# Swapping side chains on a minibinder for an FMN reductase-like protein

The target was an NADPH-dependent FMN reductase-like domain-containing protein from Actinomycetota.

Target sequence: MNETQKASAGNKIEFVLRDYVRELPHYDGDLDINTDTETPPAVVVDFRREMSEAHAIIIGTPEYNYSLPGGLKNVIDWASRPFAKHCLIGRRVGVFGCTPGERGGKAAVEYLRNIVPLLGATLIGPELLFPKINSLITPDGLLDASVLSPLAELANELAQ

Starting binder sequence: MSGELKKIIMISPLPPNKDELKVTVELNEEEVLAVIMRRKEENGYIVEIYKVPKEEAEEVLAR

Predicted starting complex, target first:
């Protein structure tokens, strides 16, 4: 990992927030056909292109039933194909969890941090868990420094 | 190294922030991250992150 910044030098980052959980259909291997004449659904093709063009990915997750949401797993299912040629191979990926309760997404984040390298991605950053997230958002919608600091550090590392 | 805009896709449950946010985040006794975030579009942001000595933070954020 090579993170070096001179004083006054900086990284410029364009964050693009995407709601792929709501955009992608349920994974269906019968639809995941990549030939000269057949392609997966257009939304999947666009998704894979967008992911491939990004410098890095950040996945923030809640925790449902001691795991990640089913919809997020579905996003990963589409992202991890075609085998050995998918958009996560060599991709810089950071992960954080946030929950209204005490766990901060512990189980979901551990799961993601385990599978991200197994899929060929480069896992960046430490385990980041933000429990009681509603108490860390002001009435104006600003995130507390205890959330912003680690996320800024993660973003800076991902931009390398 | 700097000067190239790096696109990071964020898949996140966190709500969108305000149109502009400027904040310092302490790293250690001597240094901070000076963060400038400005909304580009409905779902996009340009974020500049500088690691600087604490005494330089206000000057950087004034940019």
């Amino acid at each position: 990992m090579n993170e070096t910044q001179k004083a006054s030098a900086g990284n410029k980052i364009e964050f693009v927030l995407r709601d792929y959980v709501r955009e992608l259909p349920h994974y269906d291997g019968d639809l995941d056909i990549n030939t000269d004449t057949e392609t997966p659904p257009a939304v999947v093709v666009d998704f894979r292109r967008e992911m491939s063009e990004a410098h890095a990915i950040i996945i923030g997750t809640p925790e449902y039933n001691y795991s990640l949401p089913g919809g997020l797993k579905n996003v990963i299912d589409w992202a991890s194909r075609p085998f050995a040629k998918h958009c996560l191979i060599g991709r810089r990926v950071g992960v954080f969890g946030c929950t209204p309760g005490e766990r901060g997404g512990k189980a979901a984040v551990e799961y993601l941090r385990n599978i991200v390298p197994l899929l060929g991605a480069t896992l960046i950053g430490p385990e980041l868990l933000f429990p009681k997230i509603n108490s860390l958002i002001t009435p104006d919608g600003l995130l507390d420094a205890s959330v912003l600091s680690p996320l800024a550090e993660l973003a800076n590392e991902l931009a390398q | 190294m700097s000067g190239e805009l790096k696109k990071i896709i964020m898949i996140s449950p966190l709500p969108p922030n305000k149109d502009e946010l400027k904040v310092t985040v302490e790293l250690n006794e001597e240094e901070v991250l000076a963060v400038i975030m400005r909304r580009k579009e409905e779902n996009g942001y340009i974020v500049e992150i500088y690691k600087v000595p604490k005494e330089e933070a206000e000057e950087v954020l004034a940019r």

All structures and binding effects described here were predicted by computation, and none was measured.

## 1. Ile49Ala

The Ile49Ala swap decreased predicted affinity relative to the starting binder, which served as the template, meaning the best design so far. On the binder's fourth strand, Ile49 had made a backbone hydrogen bond with target Asn11 and rested against Ile13 and Asn156. With alanine, no reliable bound structure emerged, perhaps because a lone methyl group could not cover that patch. The template stayed as it was.

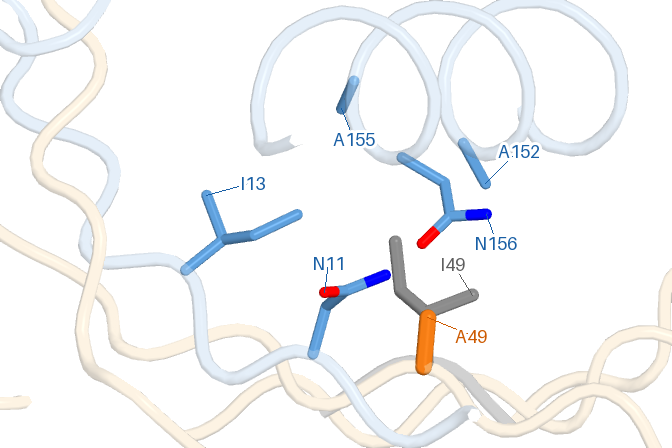
Ile49Ala near target Asn11, Ile13 and Asn156, with the old side chain in gray, the new one in orange and target residues in blue. Throughout, dashed lines are the polar contacts of just the one model drawn; the discussion ignores those that don't recur across predictions.

## 2. Ile9Ala + Leu33Tyr

The Ile9Ala + Leu33Tyr design was predicted to be affinity-reducing and was dropped. Ile9, on the binder's first strand, had nestled among target residues including Tyr20, Met51, Ala54 and Ile57, while Leu33, on the third strand, touched target Glu153. The variant could not be placed on the target with confidence. Lost hydrophobic packing at position 9 was a plausible cause, but the two swaps could not be separated.

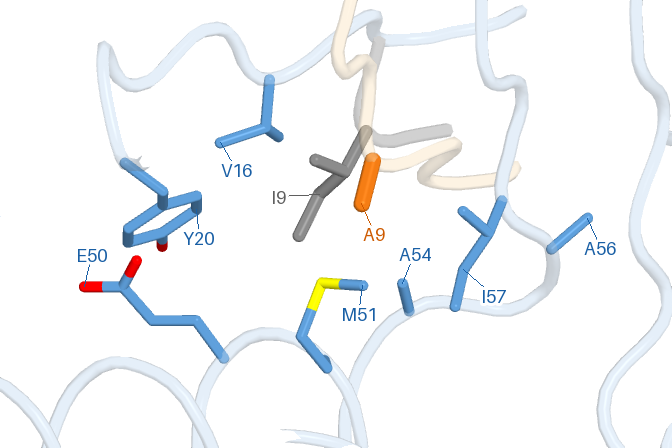
Ile9Ala among target Tyr20, Glu50, Met51, Ala54 and Ile57.

## 3. Ile9Val + Met10Ala

Modelled binding for Ile9Val + Met10Ala was likely on a par with the template's, so neither swap was kept. Val9 still reached target Arg18, Glu50, Ala54 and Ile57 but lost Tyr20 and Met51, and Ala10 gave up methionine's contacts with target Phe15 and Ile58. Both positions kept their backbone hydrogen bonds, which suggested that pairing with the target's strands could withstand some side-chain trimming.

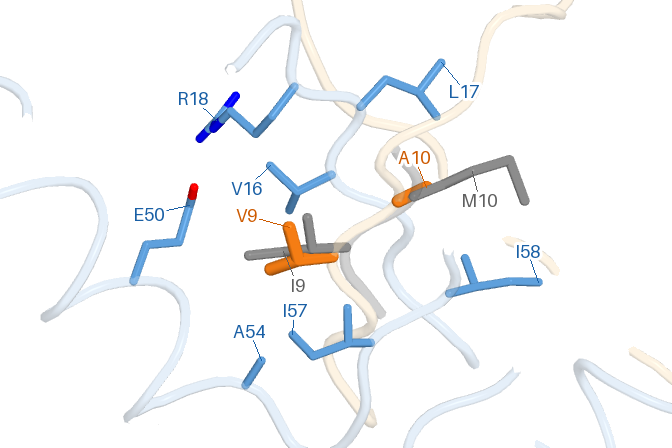
Ile9Val + Met10Ala beside target Val16, Arg18, Ala54, Ile57 and Ile58.

## 4. Leu33Phe

Put simply, Leu33Phe was expected to leave the binder sticking about as tightly as before. The ring leaned on target Glu153, just as leucine had. It found no new partner on that helix, which may be why the extra bulk brought no benefit. The template kept Leu33.

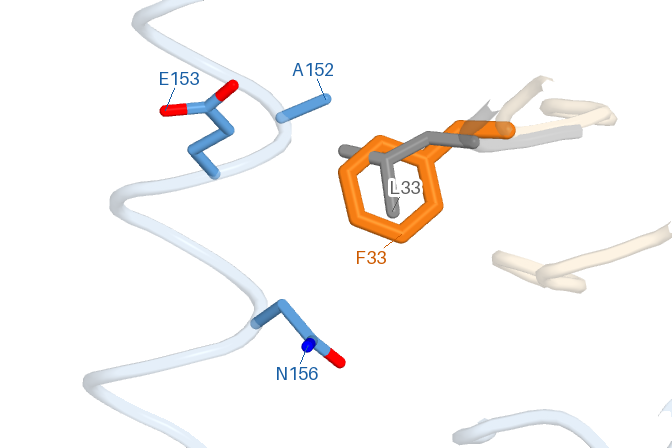
Leu33Phe next to target Ala152, Glu153 and Asn156.

## 5. Ile8Ser + Val52Asn

Together, Ile8Ser + Val52Asn decreased the binder's predicted affinity and were set aside. Ile8, on the first strand, had sat among target Ile13, Phe15, Ala56 and Ile58, whereas Val52, on the fourth, had no consistent contact. No dependable complex was obtained. A small polar serine would suit those greasy surroundings poorly, though the asparagine may also have contributed.

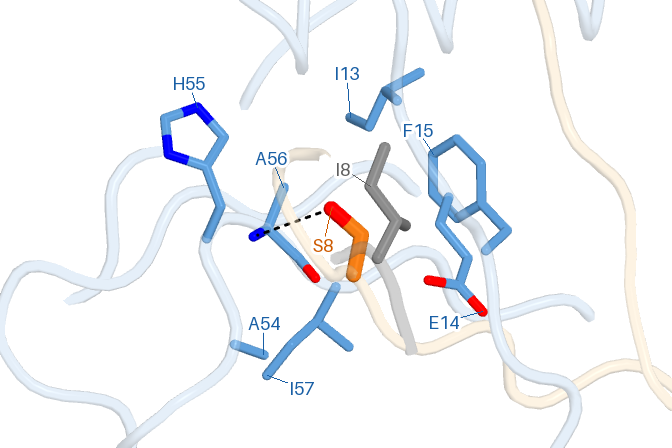
Ile8Ser among target Ile13, Phe15, His55 and Ala56.

## 6. Ile11Gly + Ile49His

The predictions classed Ile11Gly + Ile49His as affinity-reducing, and the template stood. On the first strand, Ile11 had touched target Tyr20 and formed backbone hydrogen bonds with Ile58 and Gly60. The variant's binding arrangement was uncertain. Glycine could have loosened the strand, or the more polar histidine could have fitted badly against target Ile13, but neither swap could be singled out.

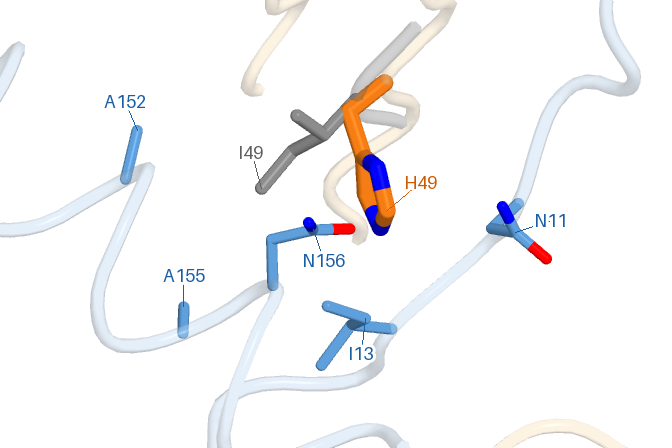
Ile49His near target Asn11, Ile13 and Asn156.

## 7. Ile49Met

With Ile49Met, computed binding was likely equal to that of the template, which kept isoleucine. Methionine preserved the bond to target Asn11 and the packing against Ile13 and Asn156, and also reached Ala152 and Ala155. Some contacts elsewhere faded, including binder Lys18's salt bridge with target Asp140. Set beside the alanine result, this suggested that position 49 needed a sizeable hydrophobic side chain more than one exact shape.

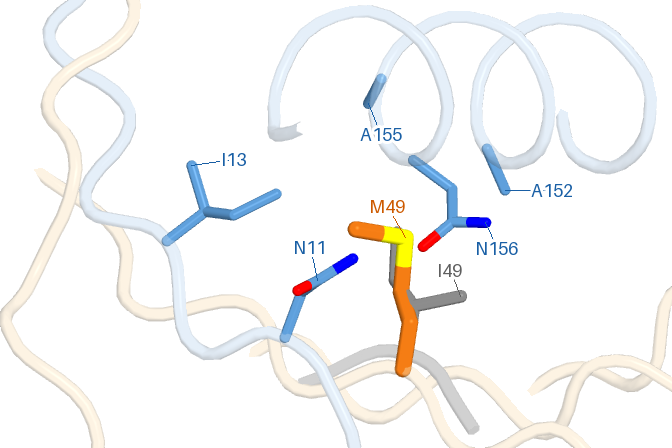
Ile49Met beside target Ile13, Ala152, Ala155 and Asn156.

## 8. Lys40Asn

In short, the Lys40Asn binder was predicted to hold on much as before. This third-strand swap replaced a salt bridge to target Glu14 with a glancing contact, while new packing appeared elsewhere, such as binder Met10 against target Leu17. Either those gains compensated or the salt bridge was worth little, as is common where water competes for the charges. The swap was not carried forward.

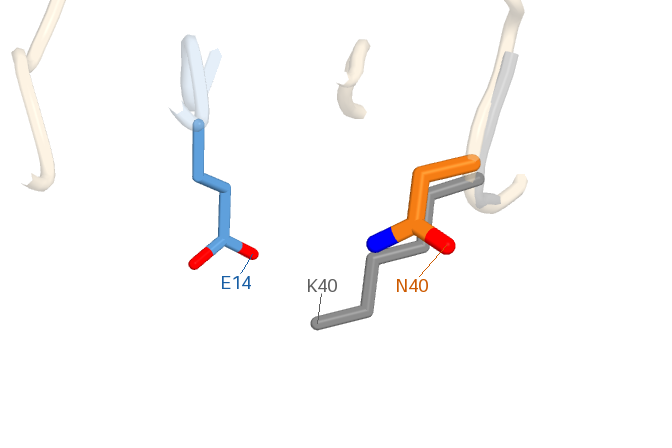
Lys40Asn next to target Glu14.

## 9. Tyr45Arg

The Tyr45Arg swap did not appreciably alter predicted affinity, and the template kept tyrosine. On the fourth strand, arginine retained the backbone hydrogen bond with target Phe15 but lost the ring's contact with Leu17. Binder Met10 and Pro16 now touched that leucine, possibly making up the difference.

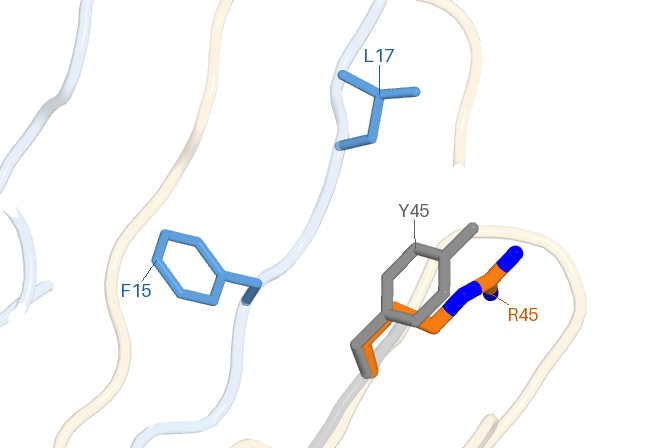
Tyr45Arg beside target Phe15 and Leu17.

## 10. Lys6His

Lys6His came out of the modelling as affinity-reducing and was discarded. Early in the first strand, Lys6 had paired its backbone with target Lys12 and Glu14, lain against His55 and Ala159, and hydrogen-bonded to the backbone of Ala159. Histidine gave no trustworthy bound model. Being shorter and mostly uncharged, it may have been unable to replace lysine at the end of the target's last helix.

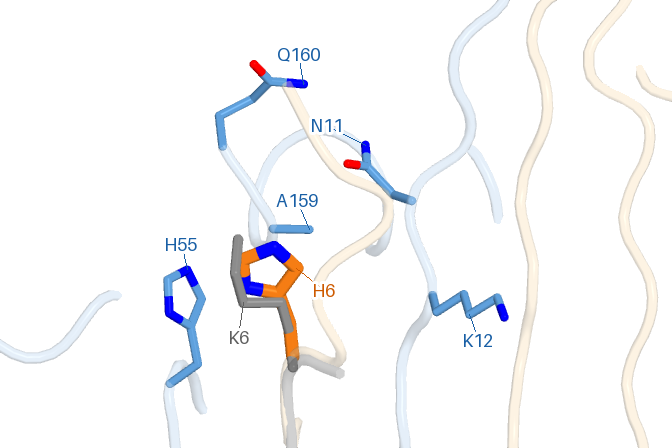
Lys6His near target Lys12, His55, Ala159 and Gln160.

## 11. Val23Phe

Modelled binding for Val23Phe was likely better than the template's. Valine, on the second strand, had only grazed target Leu148, whereas phenylalanine settled against both Leu148 and Ala152. Nearby, binder Leu21 picked up target Leu142 and binder Val25 picked up Glu153, although the salt bridge to target Asp140 was lost. The larger ring appeared to close a gap to a nonpolar stretch of helix. This design became the template.

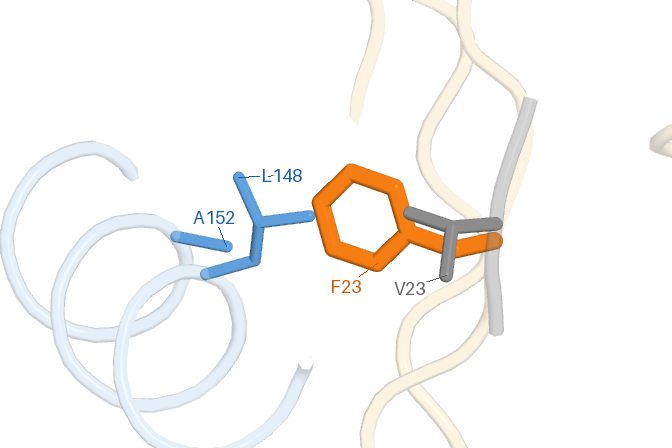
Val23Phe beside target Leu148 and Ala152.

## 12. Lys6Glu

Put simply, Lys6Glu was predicted to make the binder stick far less tightly, so the template kept lysine. Glutamate still touched target His55 and Ala159 and paired with Glu14, but the hydrogen bonds to the backbones of Lys12 and Ala159 disappeared. A helix's C-terminal end exposes carbonyl oxygens, which favor a positive hydrogen-bond donor and repel a carboxylate. That preference could account for the histidine result as well.

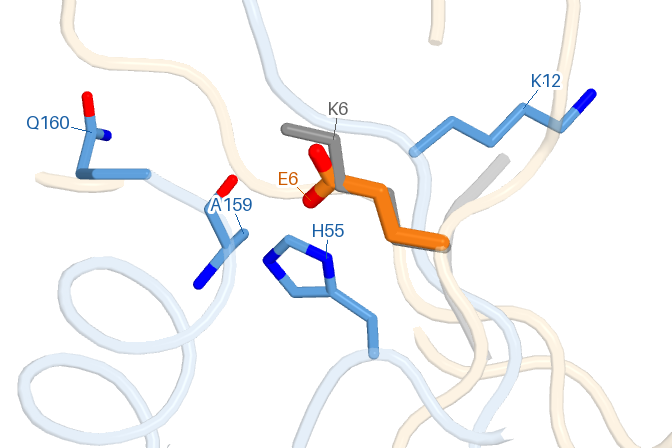
Lys6Glu near target Lys12, His55, Ala159 and Gln160.

## 13. Asn43Leu

The Asn43Leu swap decreased computed affinity and was not kept. This binder loop residue made the same backbone hydrogen bond with target Leu17 before and after, so the contacts did not explain the result. One possibility was that asparagine supported a turn shape that leucine adopts less readily.

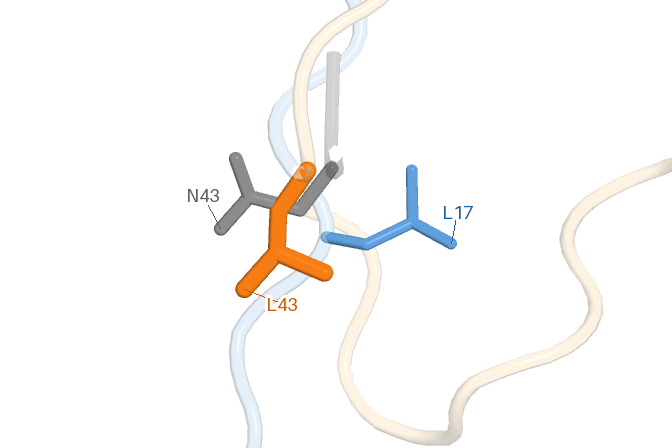
Asn43Leu next to target Leu17.

## 14. Ile8Phe

The Ile8Phe design was predicted to be strongly affinity-enhancing. Phenylalanine retained isoleucine's packing with target Ile13, Phe15, Ala56 and Ile58, along with the backbone bonds to Glu14 and Val16. It also extended to His55 and to Ala155, Leu158 and Ala159 on the target's last helix.

The ring seemed to fill a largely hydrophobic pocket between strands and helix that isoleucine had only partly occupied. That apparently outweighed the loss of a backbone bond between binder Lys7 and target Ala56. The design, now carrying Phe8 and Phe23, became the template.

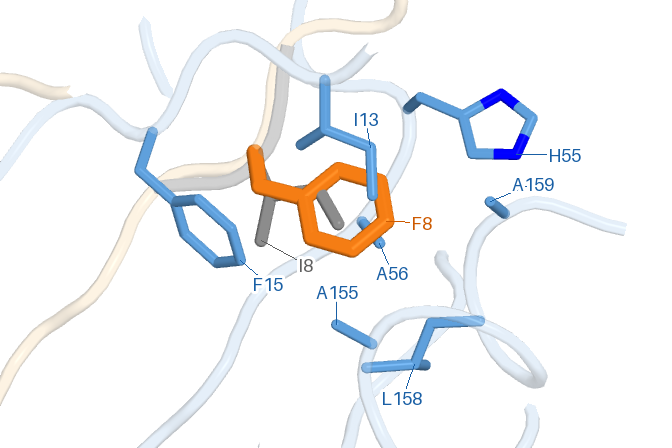
Ile8Phe among target Ile13, Phe15, Ala56, Ala155, Leu158 and Ala159.

## 15. Met1Ser + Gly44Val

With Met1Ser + Gly44Val, predicted binding was likely stronger than the template's. Neither residue at binder position 1 made lasting contact with the target. On the fourth strand, Gly44 had merely brushed target Phe15 and Leu17, while valine packed against Glu14 and Val16. Neighboring binder Asn43 also gained a hydrogen bond to the backbone of target Leu17.

Valine suits strands and adds nonpolar surface, making it the more plausible contributor, but it was never tested alone. Both swaps entered the template.

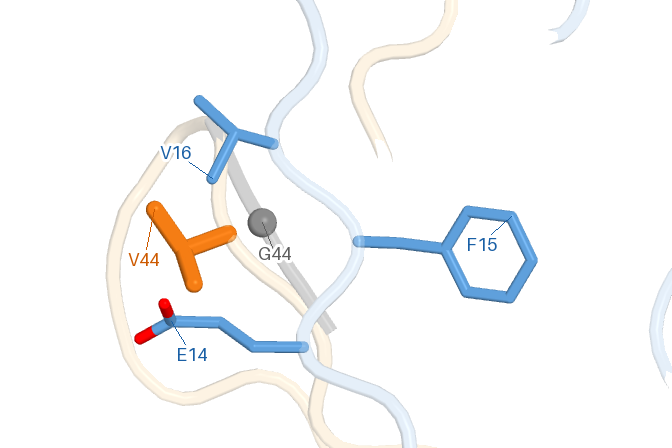
Gly44Val beside target Glu14, Phe15 and Val16.

## 16. Leu21Ala

In plain terms, Leu21Ala was expected to leave the binder's grip about the same. Leucine, on the second strand, had touched target Leu142 and Leu148, and alanine held on to neither. Those hydrophobic contacts apparently contributed little on balance. The template kept Leu21.

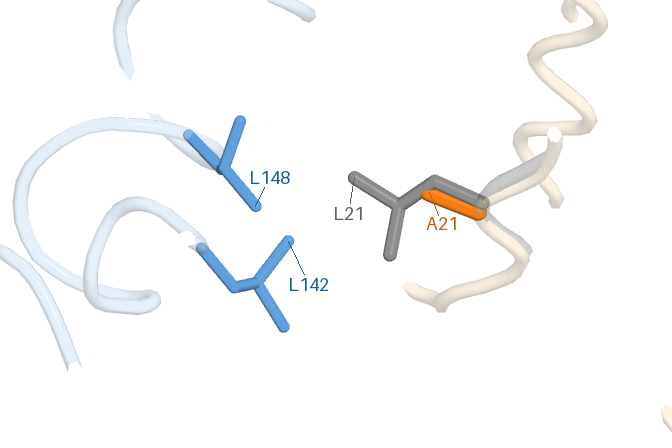
Leu21Ala near target Leu142 and Leu148.

## What this target wanted from a binder

The best design of the series was design 15, which carried Met1Ser + Ile8Phe + Val23Phe + Gly44Val. It ranked far above the starting binder in predicted binding, and its interface was modelled with confidence.

Final binder sequence: SSGELKKFIMISPLPPNKDELKFTVELNEEEVLAVIMRRKEENVYIVEIYKVPKEEAEEVLAR

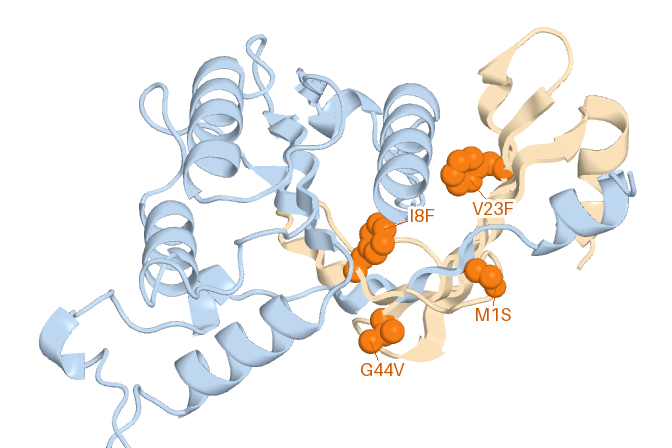
The whole final complex, with the target in pale blue, the binder in pale orange and the side chains that differ from the start as orange spheres.

The predictions favored a binder whose first and fourth strands paired backbone to backbone with the target, supported by well-fitted hydrophobic side chains. Phenylalanine was preferred at binder position 8, between the target's strands and last helix, and at position 23, against target Leu148 and Ala152. Binder position 49 accepted isoleucine or methionine, position 6 did best with lysine reaching the helix end, and position 43 preferred asparagine to leucine. Valine was tolerated at position 9 and probably helpful at 44, each judged only alongside another swap.

The models argued against histidine or a negative charge at binder position 6, against alanine at 49 and, less certainly, against very small residues at 8, 9 and 11. The swaps tried at binder positions 21, 33, 40 and 45 made little predicted difference, even when they removed a salt bridge or hydrophobic packing. Added bulk was favored most where it reached unfilled nonpolar space while keeping that residue's existing contacts.